An arginine on a loop of the target, the retrotransposon gag domain-containing protein of Nymphaea colorata, is the landmark of this site. The light chain of an antibody Fv gathers around it, while the heavy chain lies along the neighbouring helices. Every structure and binding effect described here is computed rather than measured.

Target sequence: MLTRKLQLYHKQDKHVIEYVSGFKAICDELAAIEKPLGDNDKVFWLVNGLGPRYELFMTSILKLPVPSYLDVVSLLQGHEKIKDLHAGETRLNNQMAFFTQ

Starting Fv: VH: QVQLVQSGAEVKKPGASVKVSCKASGYTFAGYFIHWVRQAPGQGLEWMGYIIPHYAYAKYNEKFRGKATMTSDTSASTAYMELSSLRSDDTAVYYCARTLEGTPALAYWGQGTTVTVSS VL: DIVMTQSPSTLSASVGDRVTITCKASQDVDDYVAWYQQKPGKAPKLLISDATTLQSGVPSRFSGSGSGTEFTLTISSLQPDDFATYFCQQYYDYPRTFGQGTKLEIK

In silico complex, binder last:
């Protein structure tokens, strides 16, 4: 059932781009059977599938007036980019420490 | 100051049900997840799931799906967990907990509710 | 499910000792690990969040380290108030899972 497929859809280790793409595919399947999700329902289910490490992000999205689905996708991608930048800084710092030894 | 106050100890027969309450104060109840954690006698901690009060939505650890039902009453700032078809191995202390502002770690805990199922 | 394995299960130590408790994850959980202290008849108390962040009101003799699959909780100079059971917890993926616990006993 597509509703159960939606409920069981989780990000886990997927990159954010893959996660959002797979979620969109489920939403498109629902629209094809004339049961499209509304914008708020898309937001809820996209956020629900993230994971406990995203609970701060999930709380911020669900507390405010619910942003549009497209805005949430952008915020999630931005959230992941900030995390990638910090990982890059760690690698750079390790390289710098290596050279100064 | 964030506080979570749970209902008192319960003694039940096998096959009965029990409903544990968790009354929150010191923050905006609807805006935070309420987690449930159990601890069987002499055992470790097990995460049971959470409820999102604003959406009346619960996510369950699959181990407790069908056993536990999590609900909330936003007007009373209270979360509930009902355990059905009680068995002796449901004997445990049940905690409610809330995350900290800056991390998903569980910073605020209720005092625990002891549920004893005697055969 | 992600399994969190603590060692040792029981640790005997004296006041003033430096003790370490280890938690191993069955997969990479990045730094999404918390440490809790629990005394008999009491709710768990959060000590460390995100592997290394000491919580407000927790004595500075407590510290956390690690990332990926191995994590440690260290008490630099054990005090009488520190005899308790300690749990790690991962919050990388659902379900959240705890280690089985480490009971720290007075020698």
């Amino acid at each position: 059932m597509l509703t159960r497929k939606l409920q069981l859809y989780h990000k886990q280790d997927k990159h954010v781009i893959e996660y959002v793409s797979g979620f969109k595919a489920i939403c498109d399947e629902l629209a094809a059977i004339e049961k499209p999700l509304g914008d708020n329902d898309k937001v809820f289910w996209l956020v629900n599938g993230l994971g406990p490490r995203y609970e701060l992000f999930m709380t911020s999205i669900l507390k405010l007036p619910v942003p549009s689905y497209l805005d949430v996708v952008s915020l999630l991608q931005g959230h992941e980019k900030i995390k990638d930048l910090h990982a890059g800084e760690t690698r750079l710092n390790n390289q710098m420490a290596f050279f100064t030894q | 100051q964030v506080q979570l106050v749970q209902s008192g100890a319960e003694v039940k027969k096998p096959g009965a049900s029990v409903k544990v309450s968790c009354k929150a104060s010191g923050y905006t109840f609807a805006g935070y997840f309420i987690h449930w954690v159990r601890q069987a006698p002499g055992q470790g901690l097990e995460w049971m799931g959470y409820i999102i009060p604003h959406y009346a939505y619960a996510k369950y650890n699959e181990k407790f799906r069908g056993k536990a039902t999590m609900t909330s009453d936003t007007s009373a700032s209270t979360a509930y967990m009902e355990l059905s078809s009680l068995r002796s191995d449901d004997t445990a202390v049940y905690y409610c907990a809330r995350t900290l502002e800056g991390t998903p770690a569980l910073a605020y805990w209720g005092q625990g509710t002891t549920v004893t199922v005697s055969s | 499910d992600i399994v969190m394995t603590q060692s040792p299960s029981t640790l005997s130590a004296s006041v003033g000792d430096r003790v370490t408790i280890t938690c191993k994850a069955s997969q990479d959980v990045d730094d999404y690990v918390a440490w809790y202290q629990q005394k008999p008849g009491k709710a768990p108390k959060l000590l460390i969040s995100d592997a290394t962040t000491l919580q407000s009101g927790v004595p500075s003799r407590f510290s956390g380290s690690g990332s990926g699959t191995e994590f440690t909780l260290t008490i630099s100079s054990l005090q009488p108030d520190d005899f308790a059971t300690y749990f790690c917890q991962q919050y990388y993926d659902y379900p959240r899972t705890f280690g089985q616990g480490t009971k720290l006993e007075i020698k």

Antibody residues carry H: for the heavy chain or L: for the light, with sequential numbering along each chain, and target residues have no prefix. The arginine is R53, which follows G51 and P52 and faces CDR-L3. Nearby, helical E55 meets both chains, while F44, N48 and L62 face CDR-H2. The starting Fv is the first running best.

## Mutant 1: L:D30T

L:D30T leaves predicted binding about the same. The CDR-L1 aspartate only grazes K83, and threonine finds no lasting partner, so this charge seems to contribute little. Elsewhere, H:Y32 loses its hold on K63 at no evident cost. The replacement is not kept.

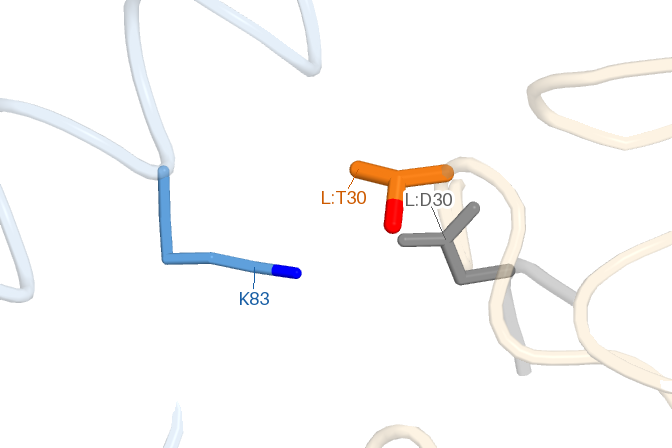
L:D30T is shown near K83, with the old side chain gray, the new one orange and the target blue. Here and below, any dashes link polar atoms that lie close in one sampled model; the description keeps to bonds found in a majority of the models.

## Mutant 2: L:Y92E

With L:Y92E, computed binding goes down. The CDR-L3 tyrosine hydrogen-bonds to D13, lies against R53 and makes a backbone hydrogen bond with it. Glutamate cannot be placed reliably in the model, but giving up the ring and its hydroxyl is a plausible cost.

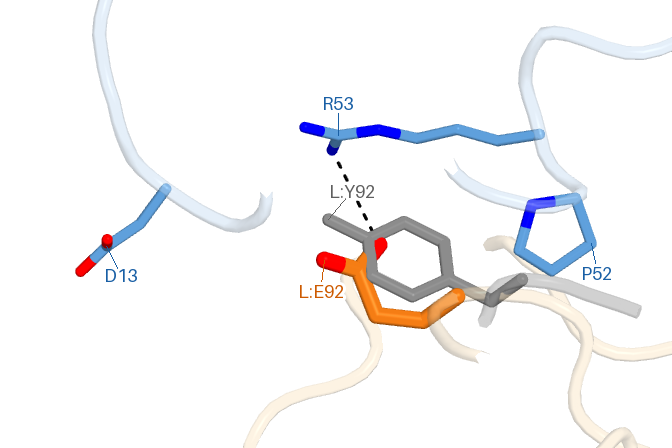
L:Y92E is shown with D13, P52 and R53.

## Mutant 3: H:Y32Q

H:Y32Q makes little difference in silico and is set aside. This CDR-H1 tyrosine rests against K63 and hydrogen-bonds to it, whereas glutamine merely brushes T59. The K63 contact again looks dispensable.

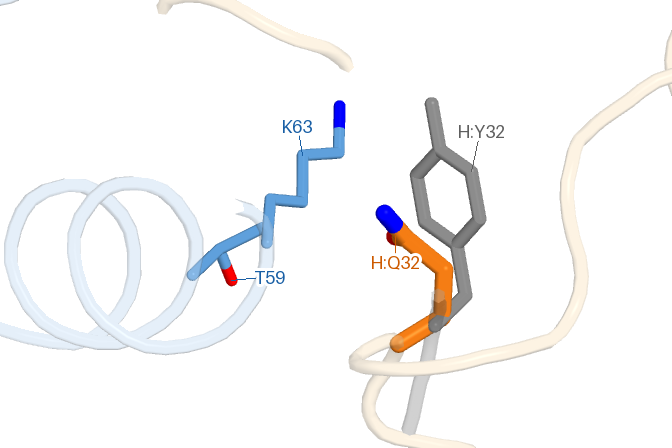
H:Y32Q is shown beside T59 and K63.

## Mutant 4: H:T103M and L:Y92I

Together, H:T103M and L:Y92I bring a large predicted loss. The CDR-H3 threonine hardly reaches L56, while the tyrosine engages D13 and R53. Isoleucine has no hydroxyl for D13, and methionine adds bulk, but without a dependable structure neither can be singled out.

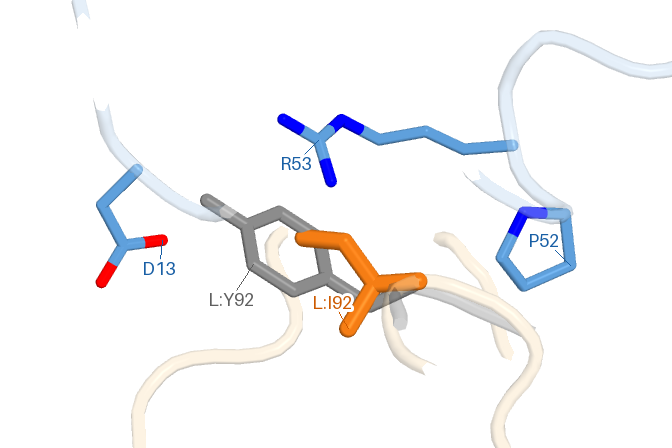
L:Y92I is laid onto the earlier design's pose, near D13, P52 and R53.

## Mutant 5: H:G31A and H:Y57I

Computed binding holds level with H:G31A and H:Y57I, and neither is kept. In CDR-H2, the tyrosine covers F44, W45 and N48 and hydrogen-bonds to N48; isoleucine retains only F44. Alanine in CDR-H1 gains a backbone hydrogen bond to T59 and leans on L62. Elsewhere, H:H54 reaches L62 and V66 while L:Y32 releases K83, so gains and losses may cancel.

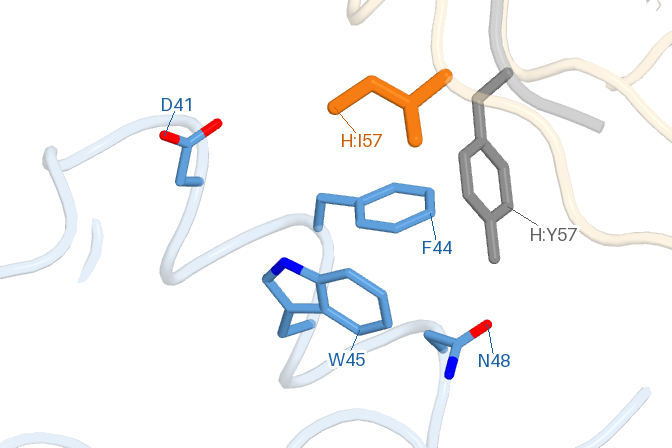
H:Y57I is shown with D41, F44, W45 and N48.

## Mutant 6: H:F33H

H:F33H is predicted to bind about as well as the running best, which stands. The CDR-H1 phenylalanine sits against E55 and M58, and the smaller histidine ring keeps only E55, which apparently suffices.

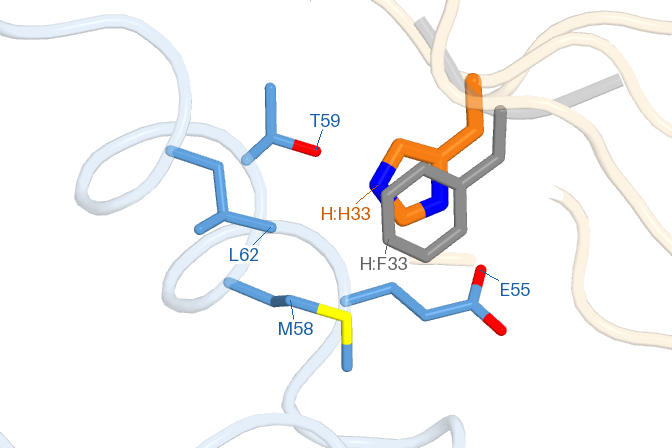
H:F33H is shown among E55, M58, T59 and L62.

## Mutant 7: H:F33Y and L:Y92E

Pairing H:F33Y with L:Y92E gives no clear predicted change, so the pair is not adopted. The new tyrosine preserves packing with E55 and M58, and glutamate trades the old D13 and R53 contacts for a salt bridge to R53. Neighbouring heavy-chain residues gain contacts with M58, T59 and L62. Since L:Y92E alone is a predicted loss, H:F33Y appears to compensate.

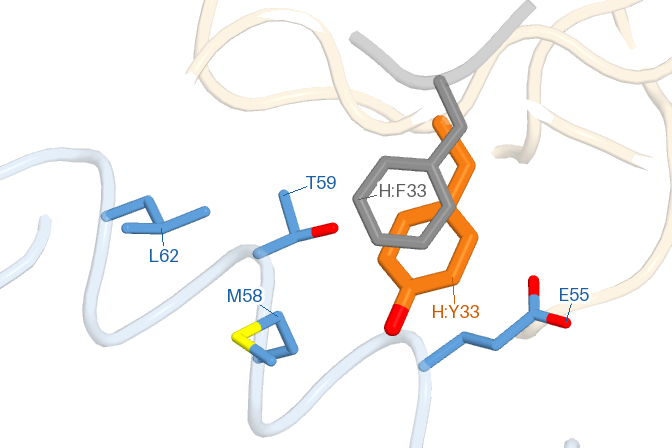
H:F33Y is shown among E55, M58, T59 and L62.

## Mutant 8: H:Y55D and L:Y94L

Predicted binding is far weaker with H:Y55D and L:Y94L. H:Y55 normally lies on F44 and L62, while L:Y94 covers G51 and P52 and hydrogen-bonds to E55. The mutant's geometry is uncertain. A charge on the hydrophobic patch, the missing light-chain tyrosine, or both could be responsible.

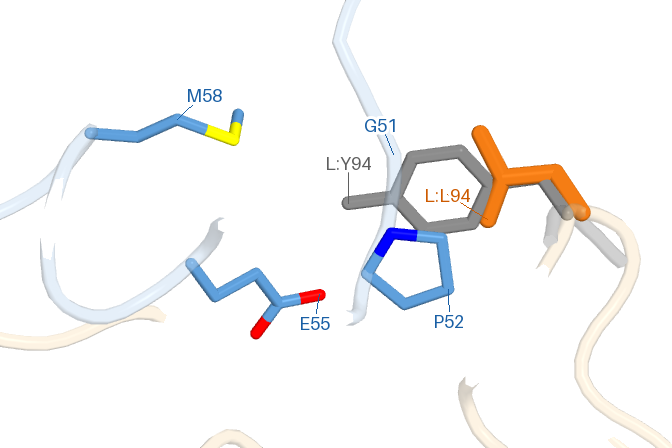
L:Y94L is laid onto the earlier design's pose, near G51, P52, E55 and M58.

## Mutant 9: H:Y57F and L:Y92E

The mutant carrying H:Y57F and L:Y92E underperforms in silico. Neither new side chain has a trustworthy placement. Phenylalanine lacks a hydroxyl to offer N48, but L:Y92E alone gives a similar outcome, so the heavy-chain replacement need not be at fault.

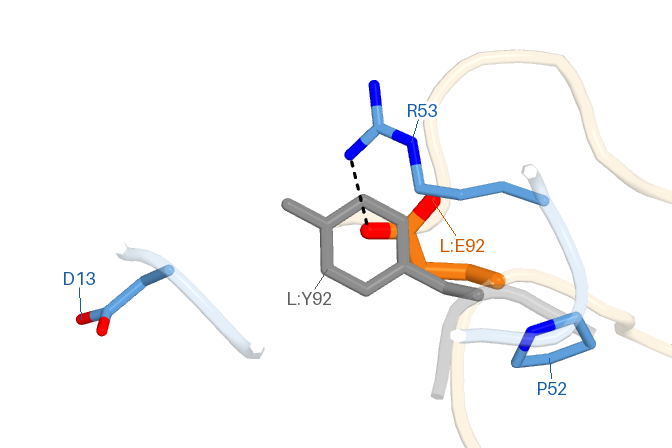
L:Y92E is shown in this pairing with D13, P52 and R53.

## Mutant 10: H:L100S

H:L100S produces a large predicted gain and becomes the running best. Leucine and serine alike only skim L56, and H:Y32 lets go of K63, so the contacts do not explain the result. A small polar residue may let CDR-H3 settle into a more suitable shape.

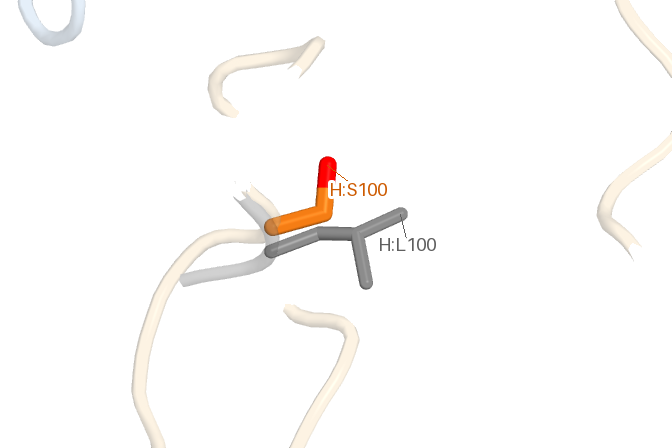
H:L100S is shown with no target residue close enough to draw.

## Mutant 11: H:Y55F and L:Y91Q

Adding H:Y55F and L:Y91Q sends computed binding down. Phenylalanine keeps F44 and L62 and extends to N40 and V43. Glutamine, however, makes only glancing contact with P52 and R53, where the CDR-L3 tyrosine supplies a main-chain hydrogen bond, and H:P104 also leaves R53. Loosening around the arginine is a likely cause, though the replacements are not separated.

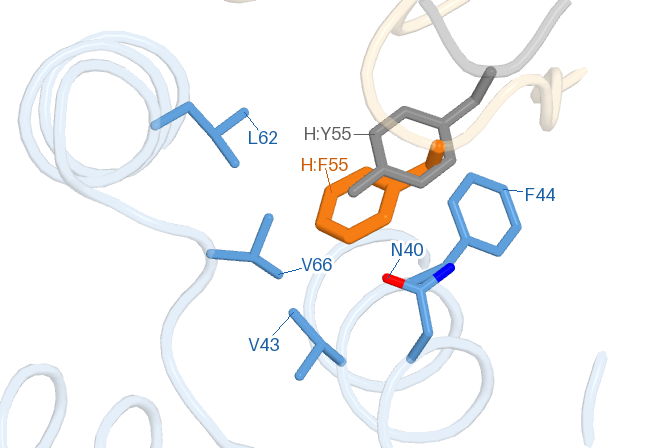
H:Y55F is shown with N40, V43, F44, L62 and V66.

## Mutant 12: H:Y57L and H:T103S

H:Y57L with H:T103S is predicted to bind worse. Leucine holds F44 but gives up W45 and N48, while serine, like threonine, scarcely meets L56. New contacts from H:I52 to L62 and from H:K59 to the N48 backbone apparently fall short. The missing ring may matter, with its loss perhaps offset by H:G31A in mutant 5.

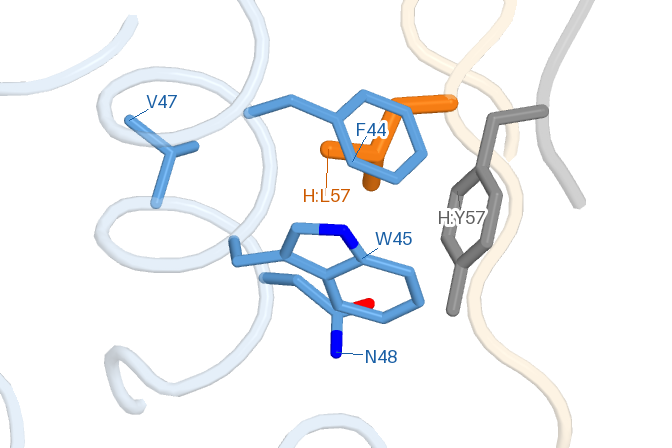
H:Y57L is shown with F44, W45, V47 and N48.

## Mutant 13: L:R96L

L:R96L outperforms the running best in silico and is carried forward. Leucine keeps the CDR-L3 arginine's packing against P52 but forfeits its salt bridge with E55. Burying a charge means stripping away water, and here the salt bridge may not repay that cost.

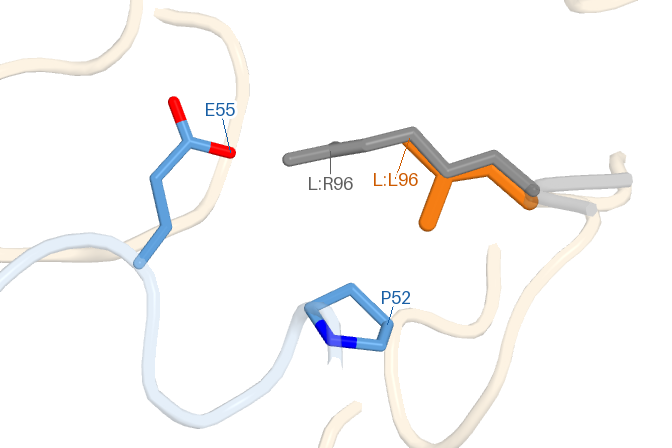
L:R96L is shown beside P52 and E55.

## Mutant 14: H:E101R

Predicted binding is weaker after H:E101R. Either side chain at this CDR-H3 position only grazes L56, so direct contacts offer no explanation. The charge reversal may be unfavourable for approaching a site that includes R53, K63 and K83.

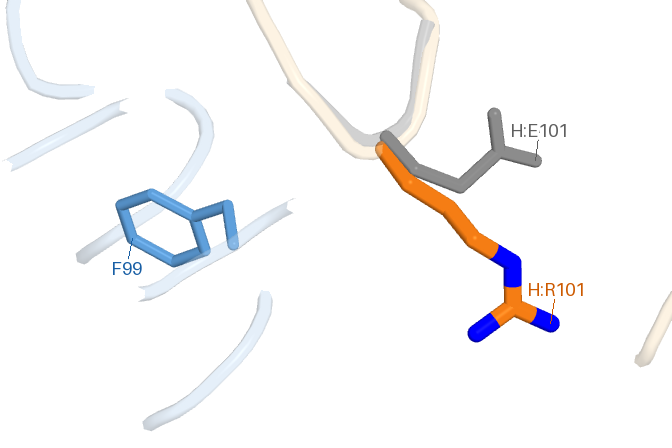
H:E101R is shown with the target's F99.

## Mutant 15: L:L96D

L:L96D is a predicted loss. Aspartate still meets P52, and L:D31 gains a salt bridge to K83, but a carboxylate now lies against a nonpolar ring, probably near acidic E55. With leucine ahead of both arginine and aspartate, the position seems to prefer an uncharged, hydrophobic side chain.

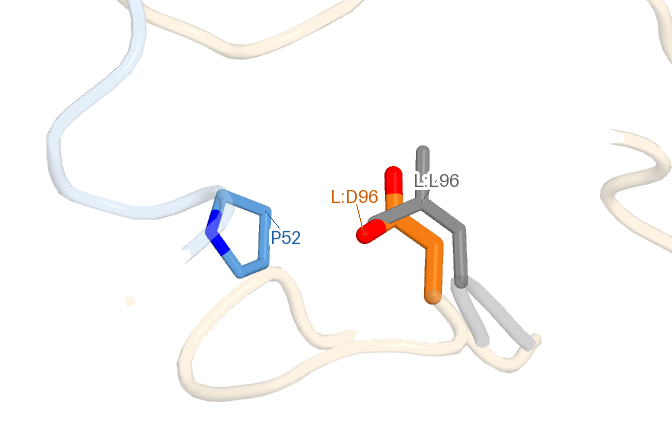
L:L96D is shown against P52.

## Mutant 16: L:Y91E

Computed binding goes down sharply with L:Y91E. The tyrosine's backbone hydrogen bond to the R53 backbone disappears, leaving glutamate at the fringe of P52 and R53. Although L:D93 gains a salt bridge to R53, H:P104 leaves that arginine and CDR-H2 loses contacts with W45 and the L62 backbone. As glutamine also loses the main-chain bond, the ring probably helps position the loop.

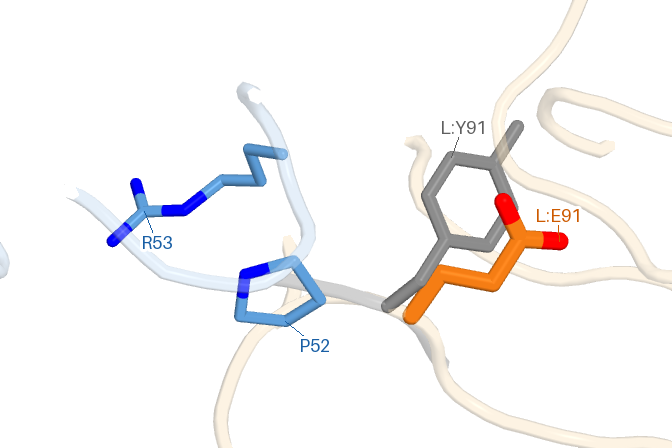
L:Y91E is shown beside P52 and R53.

## Mutant 17: H:G102L

H:G102L is about neutral in silico and is not retained. Leucine makes no more than the passing contact with L56 that glycine does, so the added bulk in CDR-H3 seems to go unused.

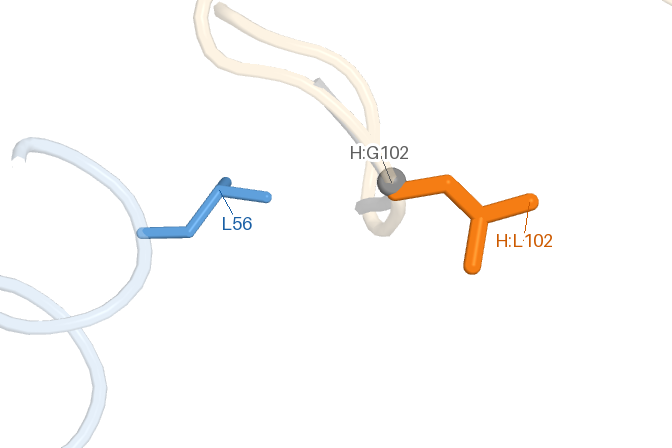
H:G102L is shown near L56.

## Mutant 18: H:H54L and H:T99I

With H:H54L and H:T99I, predicted binding is stronger, and both are kept. Leucine in CDR-H2 rests on L64 as histidine does. Isoleucine in CDR-H3 keeps threonine's contact with E55 and adds L56, which H:P104 relinquishes. H:F33 also reaches T59, and L:D31 forms a salt bridge with K83. Better nonpolar packing is a reasonable explanation, but neither replacement is tested alone.

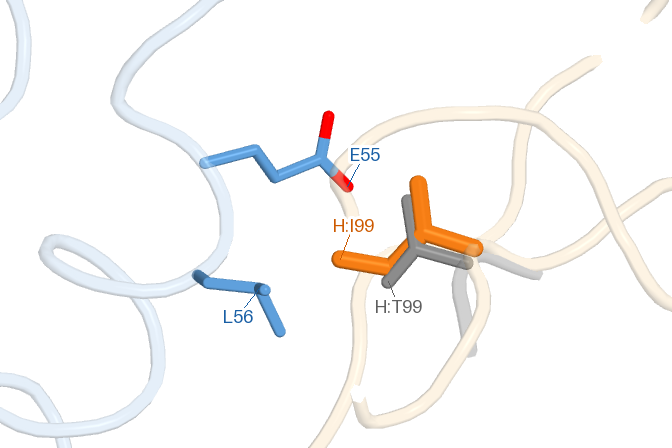
H:T99I is shown with E55 and L56.

## The resulting design

Mutant 18 is the overall best, predicted to bind far better than the start and with a confidently modelled interface. It carries H:H54L, H:T99I, H:L100S and L:R96L.

Final Fv: VH: QVQLVQSGAEVKKPGASVKVSCKASGYTFAGYFIHWVRQAPGQGLEWMGYIIPLYAYAKYNEKFRGKATMTSDTSASTAYMELSSLRSDDTAVYYCARISEGTPALAYWGQGTTVTVSS VL: DIVMTQSPSTLSASVGDRVTITCKASQDVDDYVAWYQQKPGKAPKLLISDATTLQSGVPSRFSGSGSGTEFTLTISSLQPDDFATYFCQQYYDYPLTFGQGTKLEIK

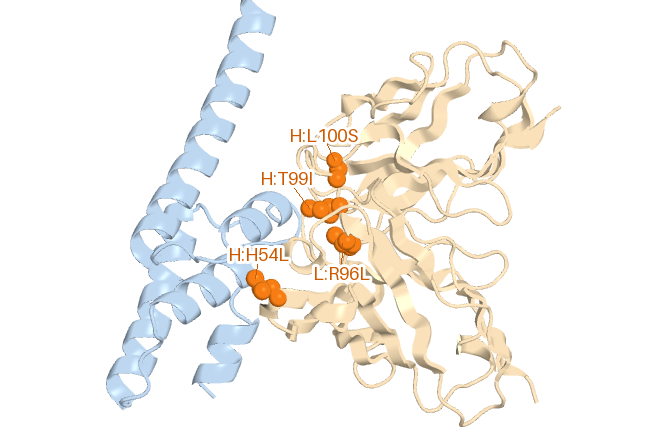
The whole complex is shown with the target pale blue, the binder pale orange and side chains that differ from the start as orange spheres.

## What this target wants

Around R53, the predictions favor light-chain tyrosines. L:Y91 pairs with the arginine's backbone, L:Y92 links it to D13, L:Y32 spans it and K83, and L:Y94 covers G51 and P52. Beside P52, nonpolar L:L96 is preferred even at the price of a salt bridge.

On the heavy chain, the favored design sets aromatic H:Y55 and H:Y57 over F44, L62 and N48, and hydrophobic H:L54 and H:I99 against L64 and L56, although the evidence for these comes from paired replacements. E55 receives a hydrogen bond from H:H35 and packing from H:F33, where other rings are tolerated. Serine is strongly favored over leucine at H:100 despite minimal target contact.

The predictions argue against charge at L:96, arginine at H:101, and trading L:Y91 or L:Y92 for glutamate on its own, however attractive an acid beside R53 may look. The replacements tried at peripheral L:30, H:32 and H:102 do little to computed binding.